# Editing a minibinder against a BspA family surface protein

The target is a BspA family leucine-rich repeat surface protein from Firehammervirus.

Target sequence: MNFYNLIYENKKYKPKTKADLKELINDLSIKLSDIDTSDITDFNELFSGTKRTNFKGIGTWNTSNVVTARRCFYNLKDFNEDISKWNTSKLQDAREMFFKCKSFNQNLNSWNVGNVKNMNKMFYECTNFKQILNKWKVDKCENFSAMFLNVKYVEEHFKEFKWNTRNADGYSANPFKA

Starting minibinder: SDDDDDEFVDAIEELLDESAEAEQQFEEDRARRGGGDGDDDEAADQAELEAINNEHIRKFLALLERHRRRR

Here is the predicted structure of the unmutated complex.
Amino acid sequence: MNFYNLIYENKKYKPKTKADLKELINDLSIKLSDIDTSDITDFNELFSGTKRTNFKGIGTWNTSNVVTARRCFYNLKDFNEDISKWNTSKLQDAREMFFKCKSFNQNLNSWNVGNVKNMNKMFYECTNFKQILNKWKVDKCENFSAMFLNVKYVEEHFKEFKWNTRNADGYSANPFKA
Amino acid sequence: SDDDDDEFVDAIEELLDESAEAEQQFEEDRARRGGGDGDDDEAADQAELEAINNEHIRKFLALLERHRRRR
Repeated sequence: MNFYNLIYENKKYKPKTKADLKELINDLSIKLSDIDTSDITDFNELFSGTKRTNFKGIGTWNTSNVVTARRCFYNLKDFNEDISKWNTSKLQDAREMFFKCKSFNQNLNSWNVGNVKNMNKMFYECTNFKQILNKWKVDKCENFSAMFLNVKYVEEHFKEFKWNTRNADGYSANPFKA
Repeated sequence: SDDDDDEFVDAIEELLDESAEAEQQFEEDRARRGGGDGDDDEAADQAELEAINNEHIRKFLALLERHRRRR
């Protein structure tokens, strides 16, 4: 018996498609902690436009098969749920994942981002973001454009990140300019 | 919807944190030994991983039982 499987087997809902997952999310009476996301590979725009103001429980989600999360939390100004335990090992596309999440300030150093190829605008205008992501290995990432635009703390402390940005060049290597 | 459900979710998230920390410590200790490739090292590594797994299962079942009593 595997500990993680036991947690997921005790969840009430196991959507097989992104559309089914989105339906559960849009029903505000459903607790997010009751959702087993193990079958879902696509988190694009998952919470974009949501009426939810409470994201408690998404930290317990199985994200091990998620490949893309473009705009997952797009424009959620108050979003600050601890998702540091998400398994991101298969994640490839993180464009605008936290676009304008002005309250977001979680330490994501535990994330494996080694397969992420696109971080364009990932933390665009996350104005309260004050984490130094120095454990991230980003050498395969091809686009950092505007990743931290208007994120003053990160701009002031970027030398401490010690990132190898060798697969991005020119315009796409600058996280502080569009 | 209520404080008991939030408390249960908090406890599950803490248990996930503890499991991840234990696995990280195990990997750090293994790396310090040079990865060990003898039969004794492999058996000991497997036993430790199993103990970590079983400890967290036990804690989760205890959390579940406590939560069920509260409804």

All structures and outcomes here are predicted by computer, and none has been checked by experiment.

## Round 1

The edits are E13D, D17E and F60R. Binder E13 rests on target T60, D17 forms a salt bridge with target K85, and F60 lies against target L6, I7 and N10.

The variant is a much poorer predicted binder, with no reliable placement on the target. Putting a charge against nonpolar side chains is a likely cause, although F60R is not tested alone.

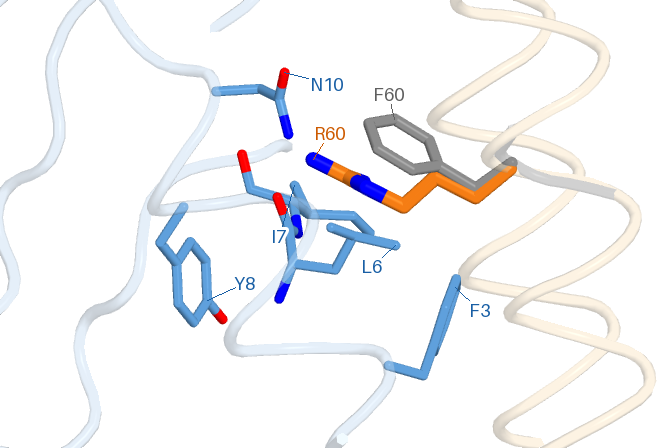
F60R overlaid on the starting pose near target L6, I7 and N10, with the old side chain gray, the new one orange and target residues blue. Only one of the repeated predictions is pictured each time, with dashes for its possible hydrogen bonds; a bond that most other predictions lack is treated as absent in the text.

## Round 2

I12L changes a first-helix residue that touches target I7.

This gives a better predicted binder, which becomes the working design. L12 keeps I7 and also reaches target T60, while binder V9 loses touch with target S33. Leucine branches farther from the backbone than isoleucine, which probably helps it fill this space.

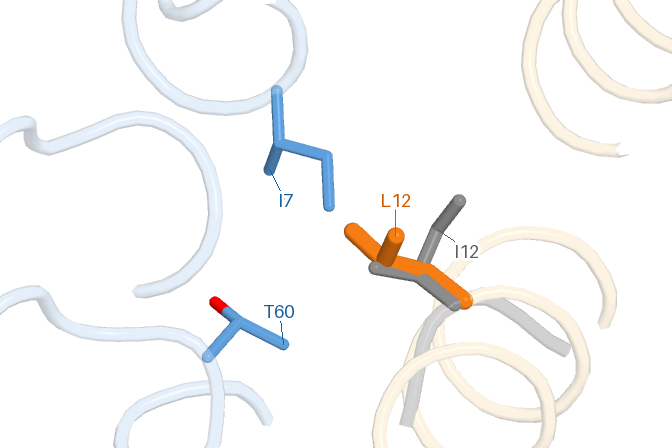
I12L with target I7 and T60.

## Round 3

D10Y, D17E and I57D come together. Binder D10 and D17 pair with target K56 and K85, and I57 sits against target M1, F3 and L6.

The result is a far poorer predicted binder with no dependable pose. Losing a salt bridge and forcing a carboxylate into a hydrophobic patch could both contribute.

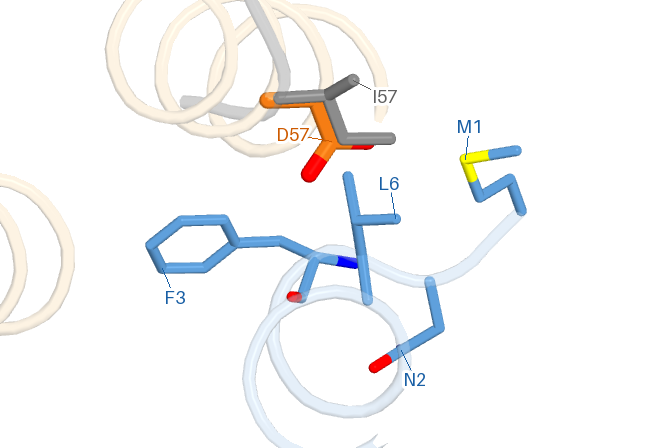
I57D overlaid on the working design's pose near target M1, F3 and L6.

## Round 4

D2N and D5N neutralize two aspartates paired with target K31, while I57F enlarges the side chain facing target M1, F3 and L6.

Again the variant is a much poorer predicted binder, and its position is uncertain. The ring may crowd the patch, or the lost attraction to K31 may matter.

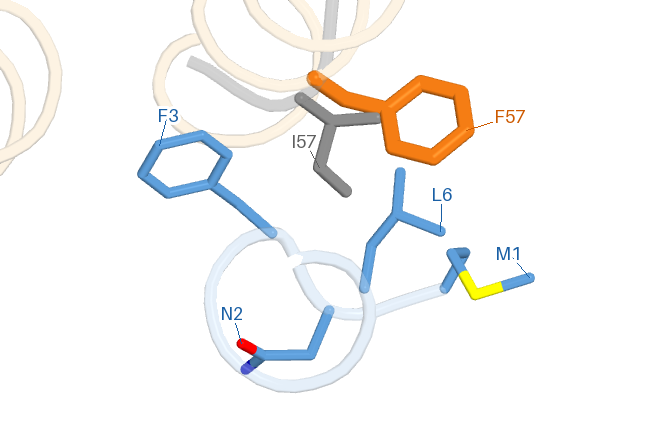
I57F with target M1, F3 and L6.

## Round 5

The edits are L16M, I57V and H67R. Binder L16 touches target F3, Y4, I7 and T60, I57 meets target M1, F3 and L6, and H67 has no lasting contact.

Together they make a better predicted binder, and all three enter the working design. M16 keeps leucine's partners and adds target K85, V57 gives up L6, and R67 stays free. Binder V9 regains target S33 and L64 meets target N10, while the D5 salt bridge to target K31 and the E23 hydrogen bond to target Y4 disappear. Methionine's flexible reach may help, but no edit can be credited alone.

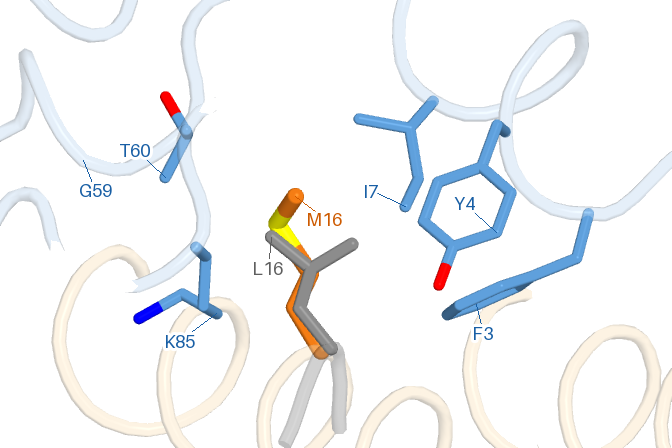
L16M with target F3, Y4, I7, T60 and K85.

## Round 6

This round combines D6P, N53G and F60R. Binder D6 leans on target K56, N53 hydrogen-bonds to the backbone of target M1 and F3, and F60 covers target F3, L6, I7 and N10.

A far poorer predicted binder results, lacking a trustworthy pose. Proline and glycine can destabilize helices, glycine cannot supply asparagine's side-chain bonds, and arginine again displaces the aromatic ring.

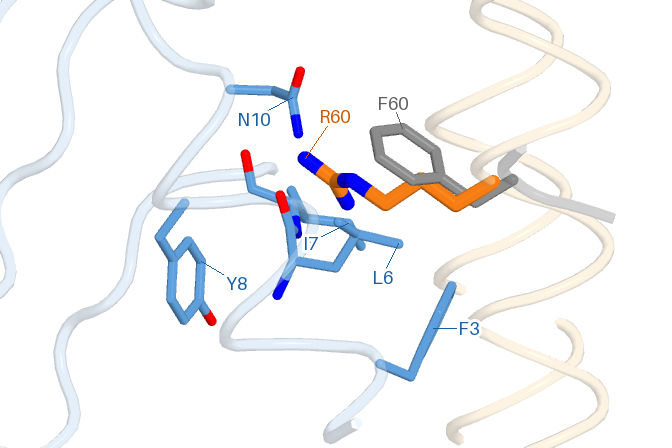
F60R overlaid on the working design's pose near target F3, L6, I7 and N10.

## Round 7

L12I and M16L restore the original residues on the target's I7 and T60 patch, and L61I alters a contact with target L6.

The variant is a poorer predicted binder. I12 loses T60, L16 loses K85, and I61 only grazes L6, although binder E23 recovers its bond to target Y4. The loss at position 12 agrees with round 2, and looser packing overall is a plausible explanation.

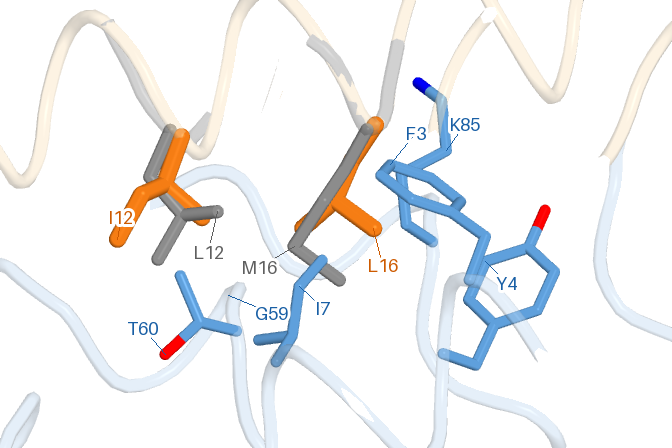
M16L and L12I with target F3, Y4, I7, T60 and K85.

## Round 8

V9T puts a hydroxyl on a side chain lying against target S33 and K56.

The variant is neither a better nor a poorer predicted binder, so V9 stays. T9 keeps both partners and hydrogen-bonds to S33. Binder A20 gains target K85, while D2 loses its salt bridge to target K31. Threonine's valine-like shape probably explains the tolerance.

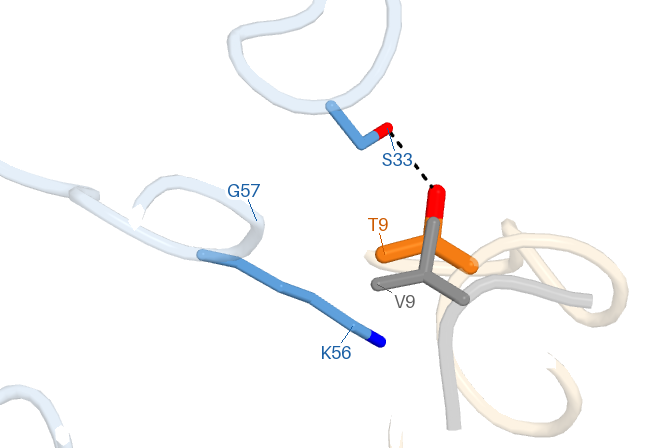
V9T with target S33, K56 and G57.

## Round 9

D6Q, L12Y and F60D replace the residues touching, respectively, target K56, target I7 and T60, and the target patch around L6.

This is a much poorer predicted binder, for which no convincing pose emerges. Tyrosine may be too bulky at position 12, and aspartate is ill suited to the nonpolar surface that F60 covers.

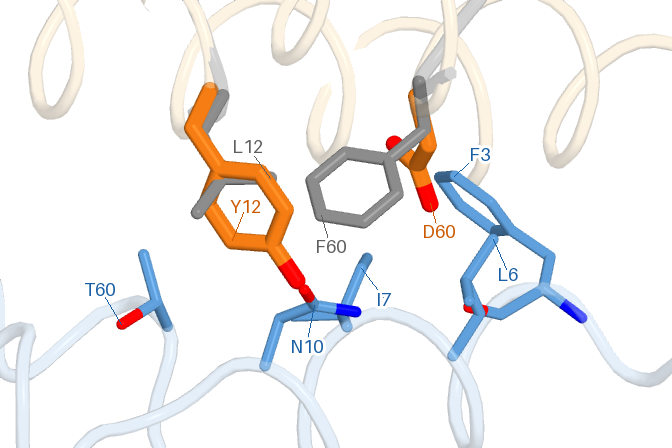
F60D and L12Y overlaid on the working design's pose near target F3, L6, I7, N10 and T60.

## Round 10

The edits are V9Y, L12I and H56I. Binder V9 touches target S33 and K56, L12 target I7 and T60, and H56 target F3.

The combination is a far poorer predicted binder. Y9 trades K56 for a hydrogen bond to target D34, I12 loses T60, and I56 still meets F3. Binder S19 and N53 lose their hydrogen bonds to the target's N-terminal segment, suggesting that the binder sits differently.

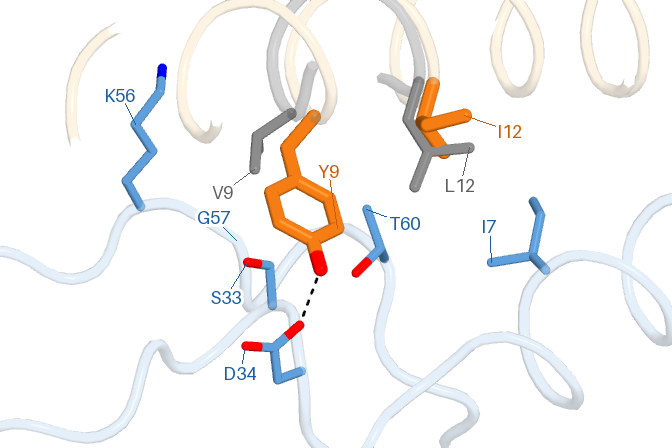
V9Y and L12I with target I7, S33, D34, K56 and T60.

## Round 11

D37P changes a binder loop residue with no persistent target contact.

An equally good predicted binder results, and the edit is not kept. P37 also stays clear of the target, and the loop apparently accommodates its rigidity.

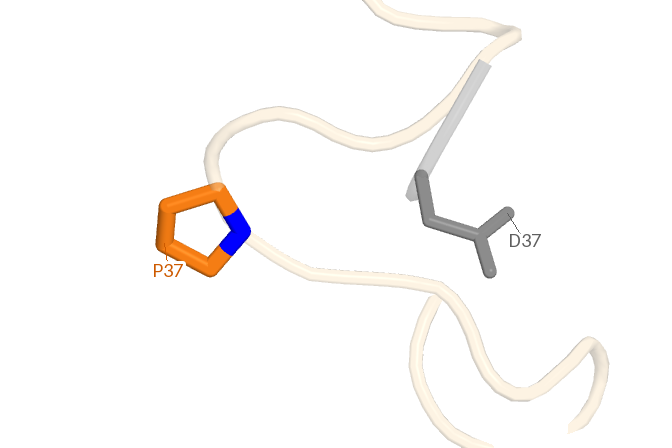
D37P, with the earlier binder overlaid on the new pose and no target residue close enough to draw.

## Round 12

V9S, M16I and A20G all fall in the first helix. Binder V9 meets target S33 and K56, M16 spans target F3, Y4, I7, T60 and K85, and A20 brushes target Y4.

The variant is a much poorer predicted binder. S9 and G20 make only faint contact, and I16 retains just I7 and T60. Binder D17 loses its salt bridge to K85, and L64 leaves target N10. Shorter side chains probably underfill the interface, and glycine may weaken the helix.

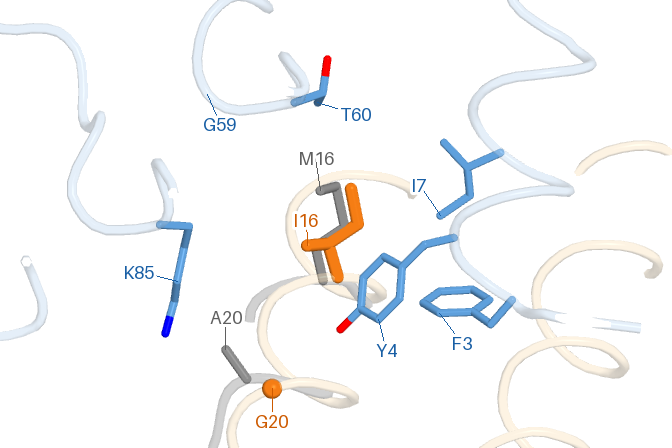
M16I and A20G with target F3, Y4, I7, T60 and K85.

## Round 13

D2E lengthens a side chain that pairs with target K31.

As a predicted binder the variant is about the same, and D2 remains. E2 hardly reaches K31, while binder D6 gains a backbone hydrogen bond with target K56. This outlying salt bridge seems dispensable.

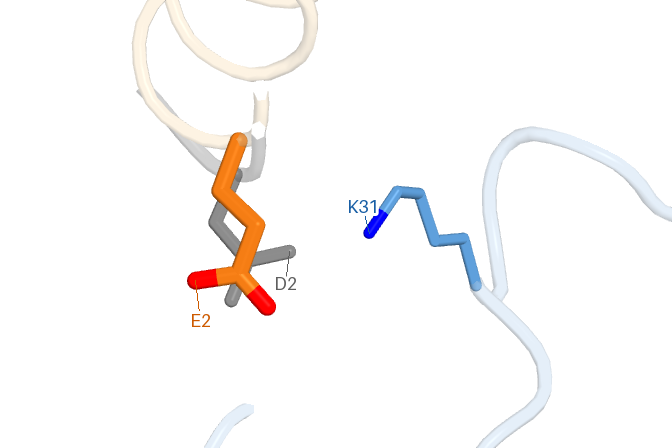
D2E with target K31.

## Round 14

D17R reverses the charge of the residue paired with target K85.

The variant is a comparable predicted binder and is set aside. R17 pairs with target D82 instead, which may compensate. Binder D5 regains its salt bridge to target K31, while M16 leaves K85 and L64 leaves target N10.

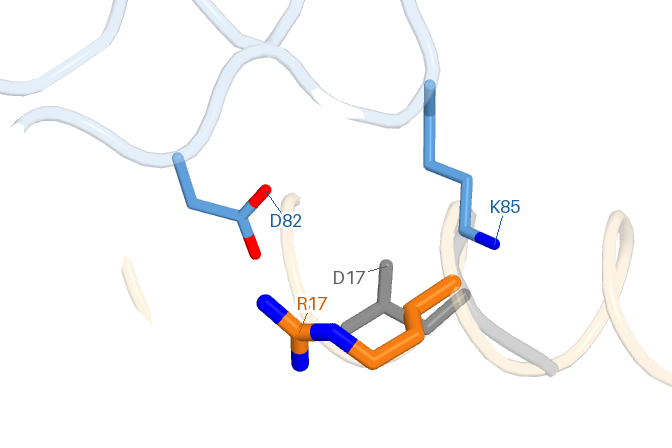
D17R with target D82 and K85.

## Round 15

The edits are D3E, V9I and E23L. Binder D3 has no stable contact, V9 touches target S33 and K56, and E23 skims target Y4.

The outcome is a similar predicted binder, so the working design stands. The new residues essentially repeat the old contacts, which may explain the tie. Binder D5 again pairs with target K31, and L64 loses target N10.

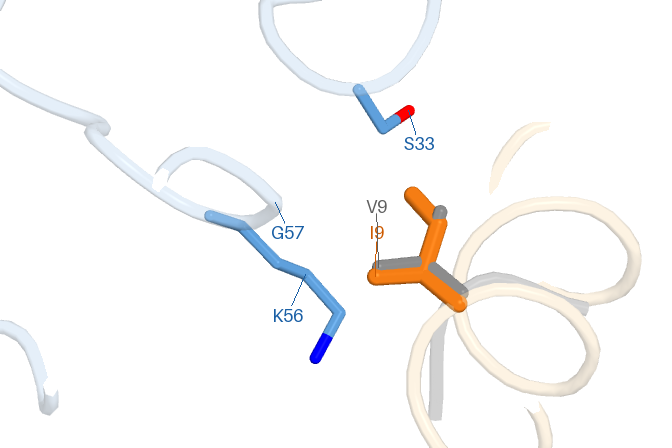
V9I with target S33, K56 and G57.

## Round 16

D4V, S19A and Q24E come together. Binder D4 has no steady partner, S19 touches target F3 and hydrogen-bonds to target Y4, and Q24 grazes target K135.

The variant is a better predicted binder, and all three edits are kept. V4 and E24 make no lasting contact. A19 retains F3, while binder E23 now lies against Y4 and takes over the hydrogen bond. This exchange, or alanine's preference for helices, may help, but the edits are not tested separately.

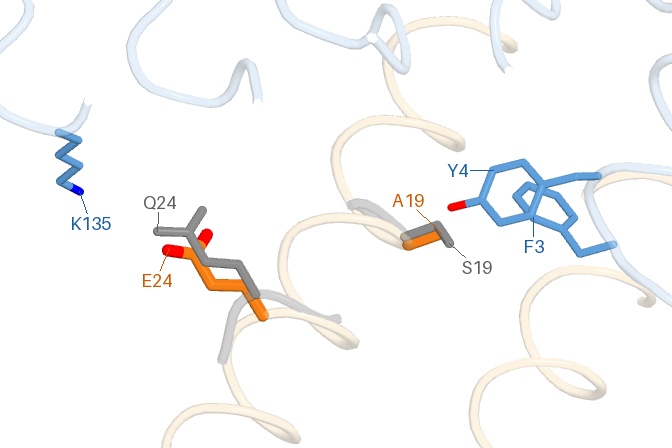
S19A and Q24E with target F3, Y4 and K135.

## What the target favors

The best design carries D4V, I12L, L16M, S19A, Q24E, I57V and H67R, and is a far better predicted binder than the start.

Final sequence: SDDVDDEFVDALEELMDEAAEAEEQFEEDRARRGGGDGDDDEAADQAELEAINNEHVRKFLALLERRRRRR

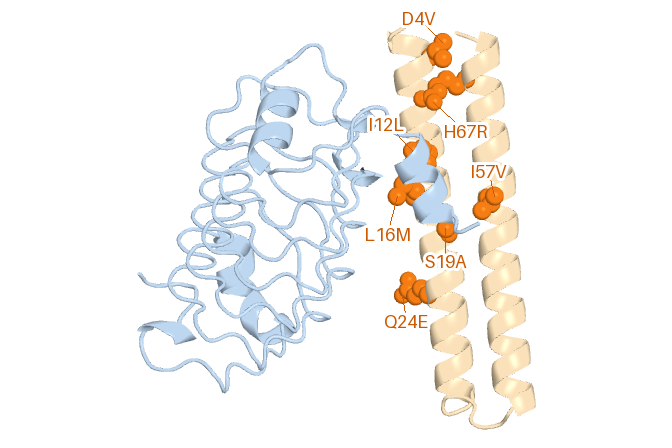
The final complex, with the target pale blue, the binder pale orange and the changed side chains as orange spheres.

The predictions favor close nonpolar packing on target F3, Y4, L6, I7 and T60. On the binder's first helix, this means leucine over isoleucine at 12, the only gain traced to a single edit, alongside L15, a long flexible M16 and a small A19. Position 9 suits a compact branched side chain such as valine, threonine or isoleucine. On the second helix, the favored design has H56, a modest aliphatic residue at 57, an aromatic F60, and leucines at 61 and 64.

Polar contacts surround this core: binder N53 bonds to the target's N-terminal backbone, E23 to target Y4, and D10 to target K56. The salt bridges made by binder D2 and D17 appear individually replaceable.

The predictions argue against charge at binder positions 57 and 60, large rings at 9, 12 and 57, serine at 9, isoleucine at 16, and glycine or proline within the helices. These warnings all come from combined edits, so each substitution's share of the loss remains uncertain.